Student: What is the target, and where does the binder sit?

Tutor: It is a GIY-YIG domain-containing protein from Candidatus Magasanikbacteria, possibly just one domain of it. The site spans a helical face, neighboring strands and nearby loops.

Student: The target sequence is: MSEKNILYILQSLSHKDKFYVGITNRENERIDEHNRGQTISTKKYRPWKVIYTEEFENKSESMKREKYLKSINGYKERLEIIEKNKTK

The starting binder, a nanobody, is: QVQLVESGGGLVQAGGSLRLSCAASGSSISIINMGWYRQAPGKQRELVAVISSSGITYYADSVEGRSTISSDNAKNTVYLQLSSLKPEDTAVYYCNAYVSLRLRGGVYDDYWGQGTQVTVSS

Computed backbone of the complex, before any changes:
Amino acid sequence: MSEKNILYILQSLSHKDKFYVGITNRENERIDEHNRGQTISTKKYRPWKVIYTEEFENKSESMKREKYLKSINGYKERLEIIEKNKTK
Amino acid sequence: QVQLVESGGGLVQAGGSLRLSCAASGSSISIINMGWYRQAPGKQRELVAVISSSGITYYADSVEGRSTISSDNAKNTVYLQLSSLKPEDTAVYYCNAYVSLRLRGGVYDDYWGQGTQVTVSS
């Protein structure tokens, strides 16, 4: 089974205006870790659901995309993705 | 296409208990995430509790310590046990289902039941 390299965006179920961008090679296991409170930056706004994913051929490309979307240069695109996919 | 049917609501005295049920069809609850929300008159719908397909539970602060969400895969049903009920728990309670993005592709919509009324008298 080939390894998947996934960028994901989460929306908080408890605070509908809170979002998180991350990467993983095991999307469901990673989401479970967030919801168990194993990630400090996401613990406060648990529980989370995935609203968006992108797949990449390797980890380097997914890390590059994550850095971009978290940066000032990627801010507009991140907001556009969120607005298109969020639960209102 | 998941269908959800809530039951177990009703009128109860403050301090009492109720068990809400959500029977699912169209998918096994072993592969979907389930939650309970509530909406009181004049207020926004708010999260009450969630149980993931892997069994991870979460509770809103307002019901922490007074509620238990559980599942019965054989009956394809999720339960919300509410105890020490207060008048402020009066609301319509909605069952919700949403899928994990385990498989590449498509956005899956949330599914909602029609709701069941819980009324807590003082």

How do they meet?

Tutor: Numbering runs sequentially along each chain, not by an antibody scheme. The binder's framework L47 and CDR2 cover the target's L13, R46, P47 and the helix bearing D32, while CDR3 reaches the strand residues K49 and V50. Every structure and outcome here is a prediction, with no binding measurements behind it.

Student: What does the first trial, R102I in CDR3, do?

Tutor: The modelled interface is about as good as before, so the starting design stays. Arginine lies against the target's N28, whereas isoleucine nestles among its I6, E27, I31 and T53. That greasier setting suits isoleucine, but the exchange brings no net gain.

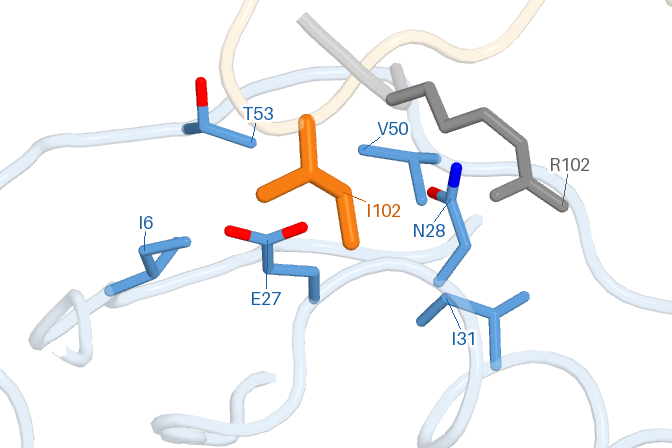
R102I with target I6, E27, N28, I31 and T53, showing the old side chain in gray, the new one in orange and target residues in blue. Dashes in these pictures mark polar contacts in a single prediction; some don't hold up in repeat predictions, and the text doesn't count them.

Student: What about Y58K in CDR2, with L101F and D110S in CDR3?

Tutor: The calculation strongly disfavors them and finds no reliable placement for the binder. Originally, Y58 rests on the target's R46 and P47, L101 touches its V50, and D110 forms a salt bridge with its K49. Putting lysine beside arginine and removing the bridging charge could both hurt, but this trial cannot separate the mutations.

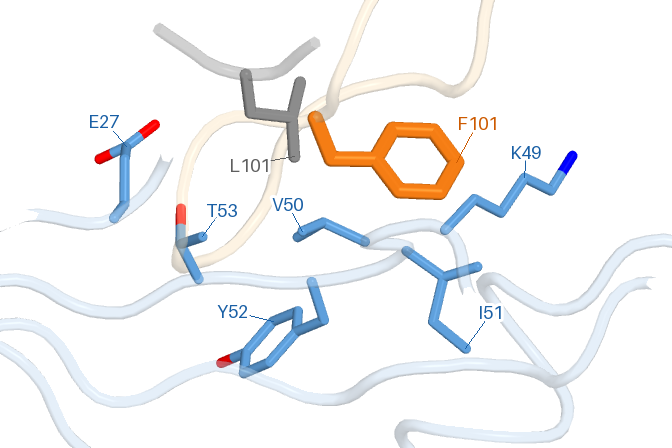
L101F with target E27 and the strand from K49 to T53.

Student: And R102E?

Tutor: It is predicted to destabilize the complex greatly, leaving no dependable pose. Since isoleucine is tolerated, losing arginine's charge or its contact with the target's N28 is unlikely to be the cause. More plausibly, the new negative charge is repelled by the target's nearby E27.

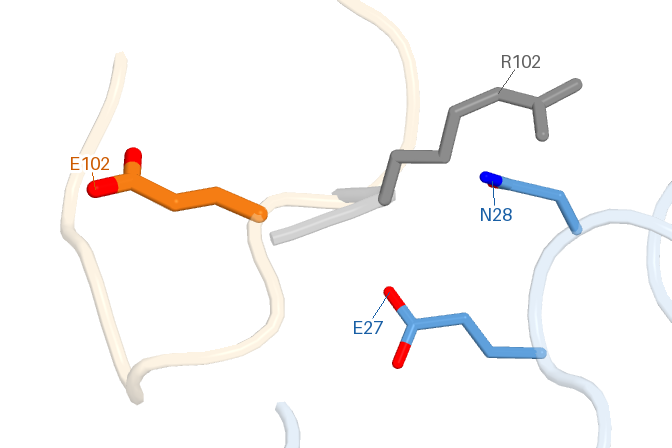
R102E with target E27 and N28.

Student: How do Y58F, Y98P and S100V fare?

Tutor: The modelled interface deteriorates sharply, and the binder's position becomes uncertain. In the starting design, CDR3's Y98 leans on the target's L13 and K49, while S100 only grazes its N28. Phenylalanine keeps the ring at 58, but proline removes the one at 98 and restricts the backbone. That makes Y98P a suspect, though it is not isolated.

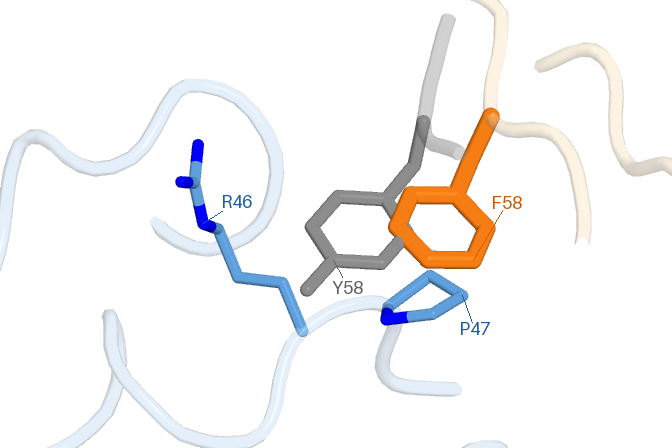
Y58F with target R46 and P47.

Student: What happens with D110S alone?

Tutor: It is heavily disfavored by the calculation, with no convincing complex. Serine is neutral and short, so it cannot replace aspartate's salt bridge to the target's K49. That pairing appears to be an anchor, and its loss could suffice to explain the second trial.

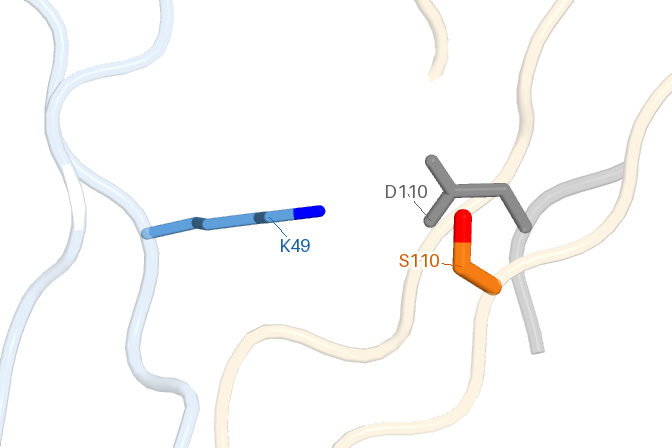
D110S with target K49.

Student: What comes of L101P, R102G and L103I, side by side in CDR3?

Tutor: Together they are predicted to destabilize the complex severely, and no clear pose emerges. The original residues meet the target's V50, N28 and, faintly, E27, respectively. A rigid proline beside a flexible glycine may reshape the loop, although no single mutation can be blamed.

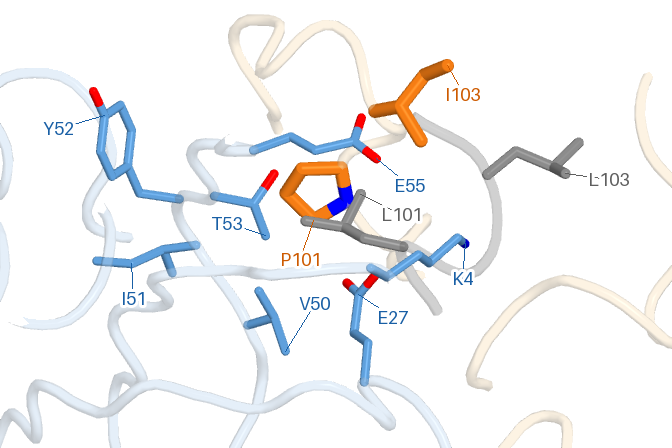
L101P and L103I with target E27, V50 to T53, and E55.

Student: How about S54N and Y58E in CDR2, with L103Y?

Tutor: The modelled interface deteriorates badly, with no trustworthy docking. The binder's S54 normally hydrogen-bonds to the target's D32, and the longer asparagine may not fit that geometry. Glutamate might complement the target's R46, but it gives up the ring that covers P47. Tyrosine adds bulk where leucine hardly meets the target. Any of these could contribute.

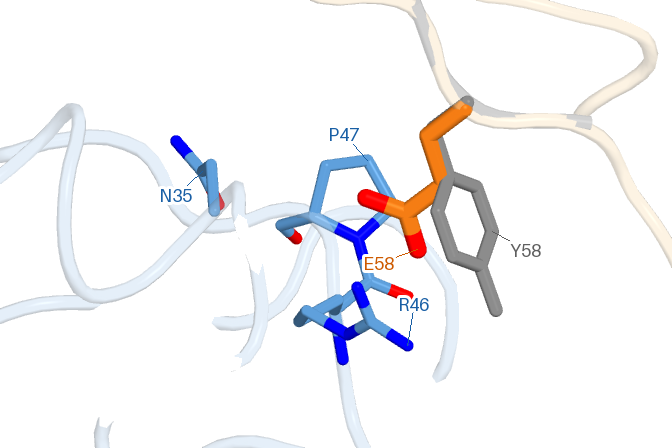
Y58E with target N35, R46 and P47.

Student: What does Y98H do?

Tutor: The modelled interface improves, making this the best design so far. Tyrosine lies against the target's L13 and K49. Histidine gives up L13, keeps K49 and hydrogen-bonds to the backbone of the target's V50, while the binder shifts position. Its smaller ring, with nitrogens able to form hydrogen bonds, seems well suited to this strand edge.

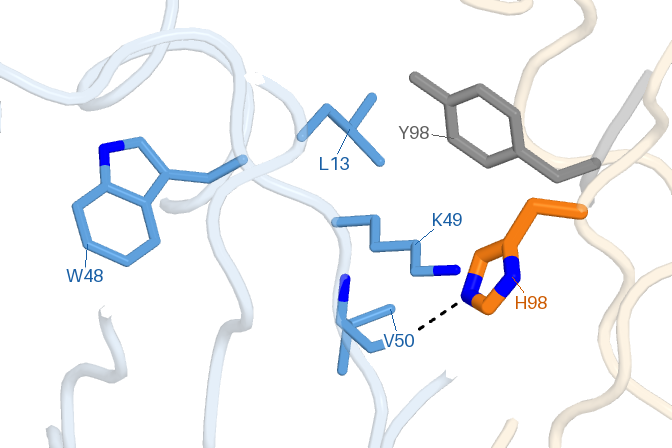
Y98H with target L13, W48, K49 and V50.

Student: With H98 in place, what about I32L in CDR1?

Tutor: The calculation strongly disfavors it and cannot place the binder reliably. Isoleucine only brushes the target's V50, so the contacts do not explain such a large effect from moving a side-chain branch.

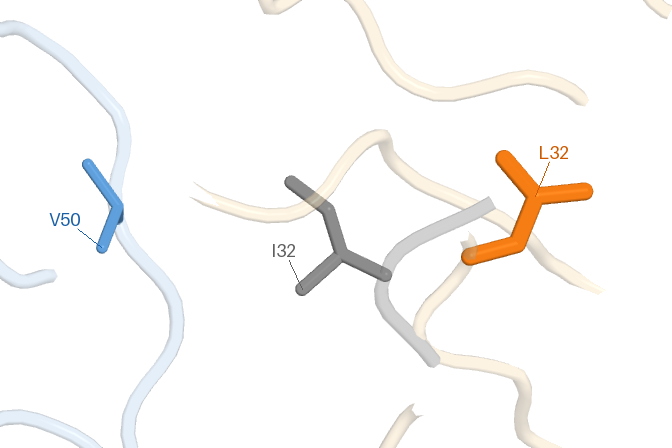
I32L with target V50.

Student: And Y58F with Y108E in CDR3?

Tutor: This pair is predicted to destabilize the complex greatly, and the pose is unresolved. In the best design so far, Y108 lies along the target's V50, I51, Y52 and T53 and hydrogen-bonds to its E27. Glutamate would remove that broad ring and bring like charges together. It looks more damaging than losing the hydroxyl at 58, but that is an inference.

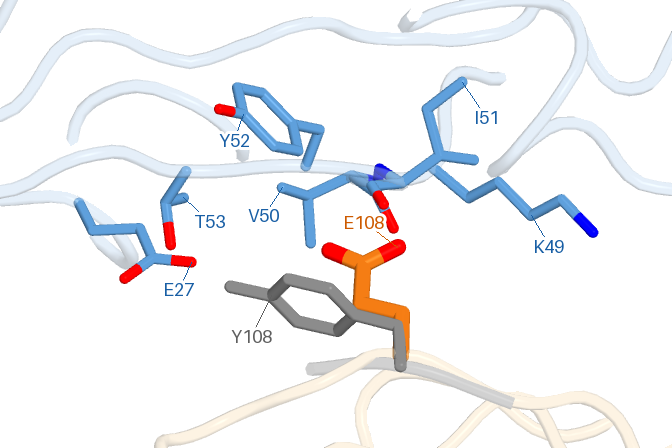
Y108E with target E27 and K49 to T53.

Student: What about S54Y with Y108G?

Tutor: The modelled interface deteriorates drastically, leaving no credible arrangement. Glycine has no side chain to cover the target's strand or reach its E27. Meanwhile, tyrosine may be too bulky where the binder's S54 bonds to the target's D32. Both contact regions change at once, so their shares are unknown.

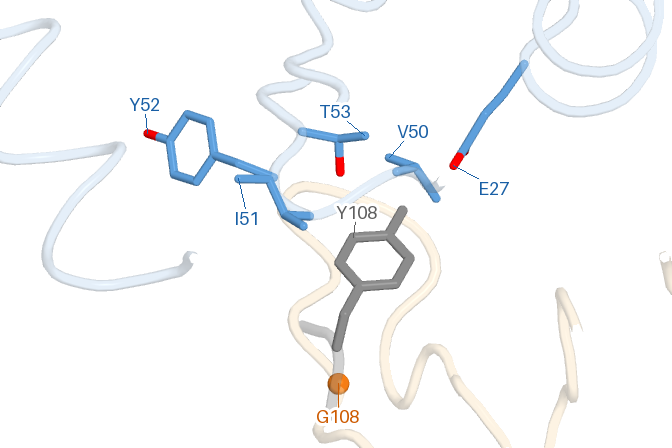
Y108G with target E27 and V50 to T53.

Student: How do Y58M and D110Y turn out?

Tutor: They are strongly disfavored by the calculation, which settles on no firm pose. The binder's D110 now hydrogen-bonds to the target's T87 as well as pairing with its K49, and tyrosine cannot supply the charge. Methionine also replaces the flat ring against the target's R46 and P47 with a flexible chain, which may add to the cost.

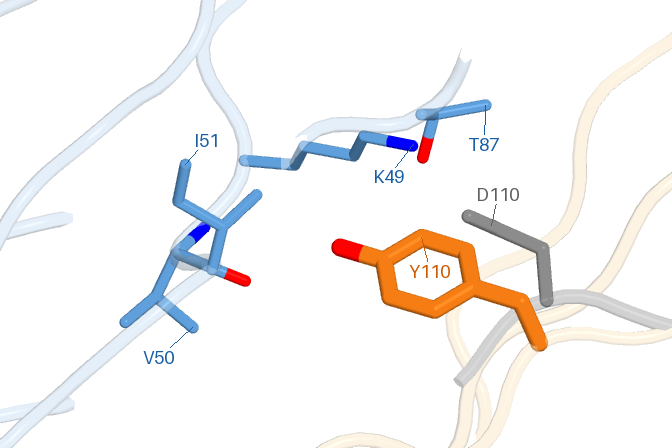
D110Y with target K49, V50, I51 and T87.

Student: What do I32L, Y58F and L103S do together?

Tutor: They are predicted to destabilize the complex, though less drastically. F58 still rests on the target's R46 and P47, while neither L32 nor S103 holds a lasting contact. The binder shifts, and its L101 gains packing against the target's E27 and I31 and a backbone hydrogen bond to N28. However, H98 loses its bond to the target's V50, and Y108 loses its bond to E27 and its packing on Y52. Trading the strand for the helix seems a poor exchange.

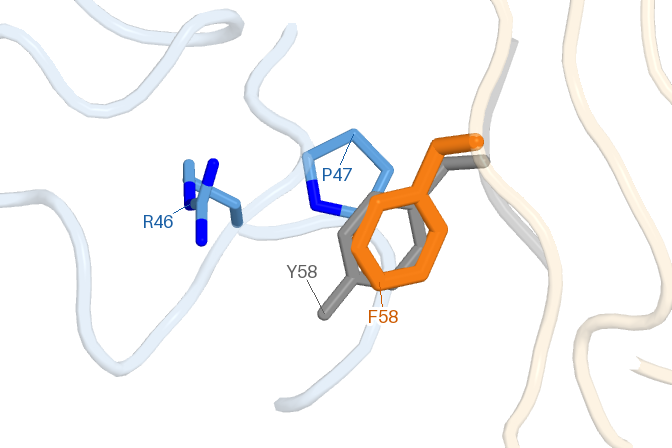
Y58F with target R46 and P47.

Student: And D110T?

Tutor: The modelled interface deteriorates steeply, with no well-defined pose. Threonine can form hydrogen bonds, so it might in principle reach the target's T87, but it cannot make a salt bridge with K49. As with serine, polarity without charge appears insufficient.

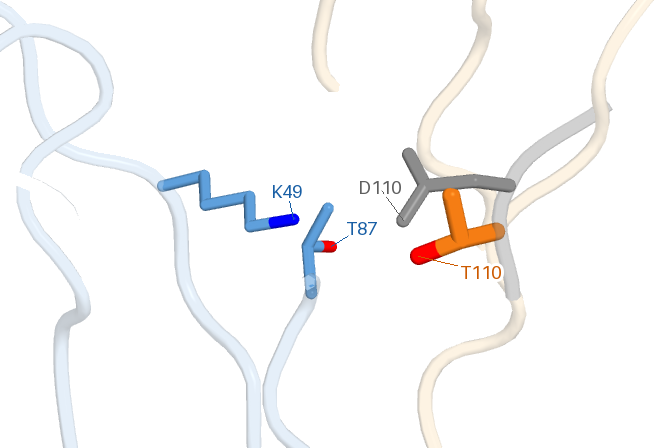
D110T with target K49 and T87.

Student: What about N33M in CDR1, with Y58F?

Tutor: The pair is favored by the calculation and becomes the best design so far. Asparagine only skims the target's K49, whereas the longer, less polar methionine lightly touches its L13, N35, W48 and K49. F58 keeps tyrosine's contacts with the target's R46 and P47, so the hydroxyl seems dispensable. Methionine may help by filling space, but the mutations are not separated here.

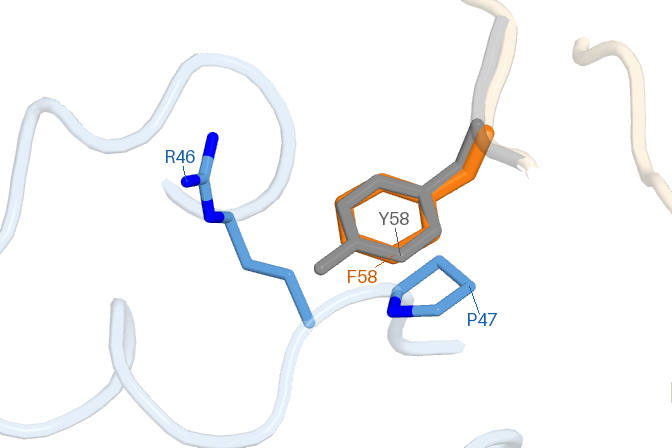
Y58F with target R46 and P47.

Student: From there, what do I32L, F58Y and L103R do?

Tutor: They are predicted to stabilize the complex, and all three carry forward into the best design so far. L32 grazes the target's V50 just as isoleucine does, the restored Y58 still covers its R46 and P47, and R103 makes no persistent contact. The visible gain is elsewhere, as the binder's M33 now packs against the target's K49. The mutated residues' own contacts do not explain the improvement. Since I32L is strongly disfavored alone in an earlier design, its effect seems to depend on the surrounding sequence.

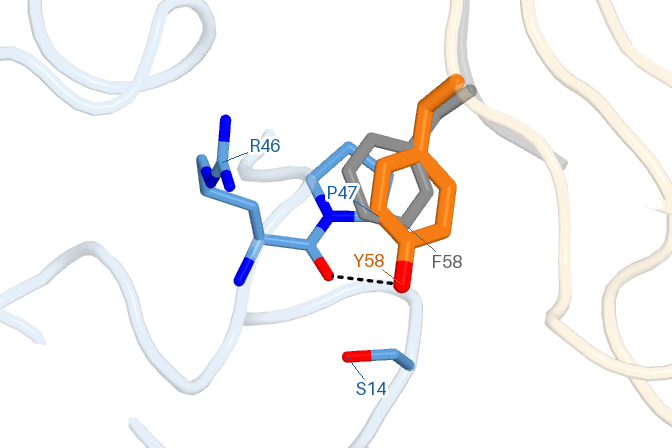
F58Y with target S14, R46 and P47.

Student: What happens with H98R, G106H and Y108N in CDR3?

Tutor: The calculation disfavors them by a wide margin, and no reliable complex forms. Beforehand, H98 bonds to the backbone of the target's V50, the G106 backbone bonds to its T53, and Y108 covers the strand while bonding to E27 and T53. Arginine could repel the target's K49, histidine could crowd the close approach that glycine allows, and asparagine lacks tyrosine's surface. Their individual effects remain unknown.

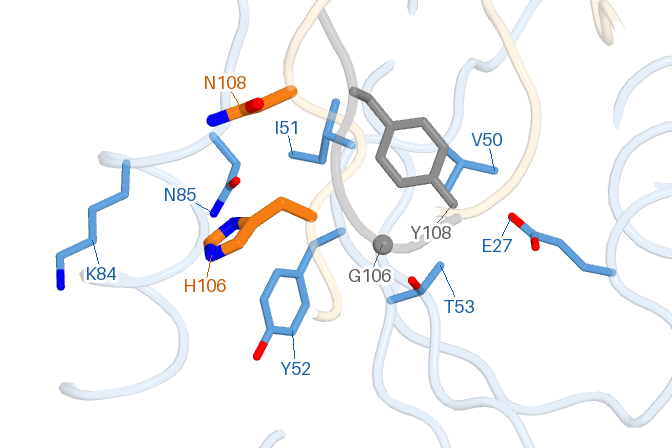
Y108N and G106H with target E27, V50 to T53, K84 and N85.

Student: Which design is best overall?

Tutor: The one carrying I32L, N33M, Y98H and L103R, with tyrosine back at 58. The calculation favors it far above the start and models its interface with confidence.

Its sequence is: QVQLVESGGGLVQAGGSLRLSCAASGSSISILMMGWYRQAPGKQRELVAVISSSGITYYADSVEGRSTISSDNAKNTVYLQLSSLKPEDTAVYYCNAHVSLRRRGGVYDDYWGQGTQVTVSS

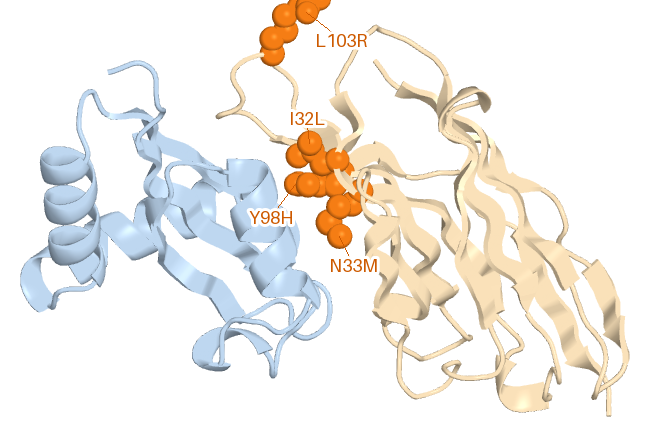
The final complex, with the target in pale blue, the binder in pale orange and side chains that differ from the start as orange spheres.

Student: So what does this target want from a binder?

Tutor: The predictions favor a CDR3 that follows the target's strand from K49 to E55. Single mutations give the clearest support to aspartate at binder position 110, pairing with K49, and histidine at 98, bonding to the V50 backbone. The favored design also has a broad, hydrogen-bonding tyrosine at 108, a compact glycine at 106 beside the target's T53, and R104 forming a salt bridge with its E55. Those roles rest on contacts or combined mutations.

Elsewhere, the predictions favor an aromatic ring at 58, either tyrosine or phenylalanine, over the target's R46 and P47. The binder's nonpolar M33, L47 and V50 gather around the target's L13, its small S54 bonds to the target's D32, and its I56 lies against that same helix.

They argue against neutralizing 110, placing glutamate at 102 near the target's E27, or giving up strand contacts for helix contacts. Every variant that replaces Y108 or S54 is also disfavored, though always alongside other mutations.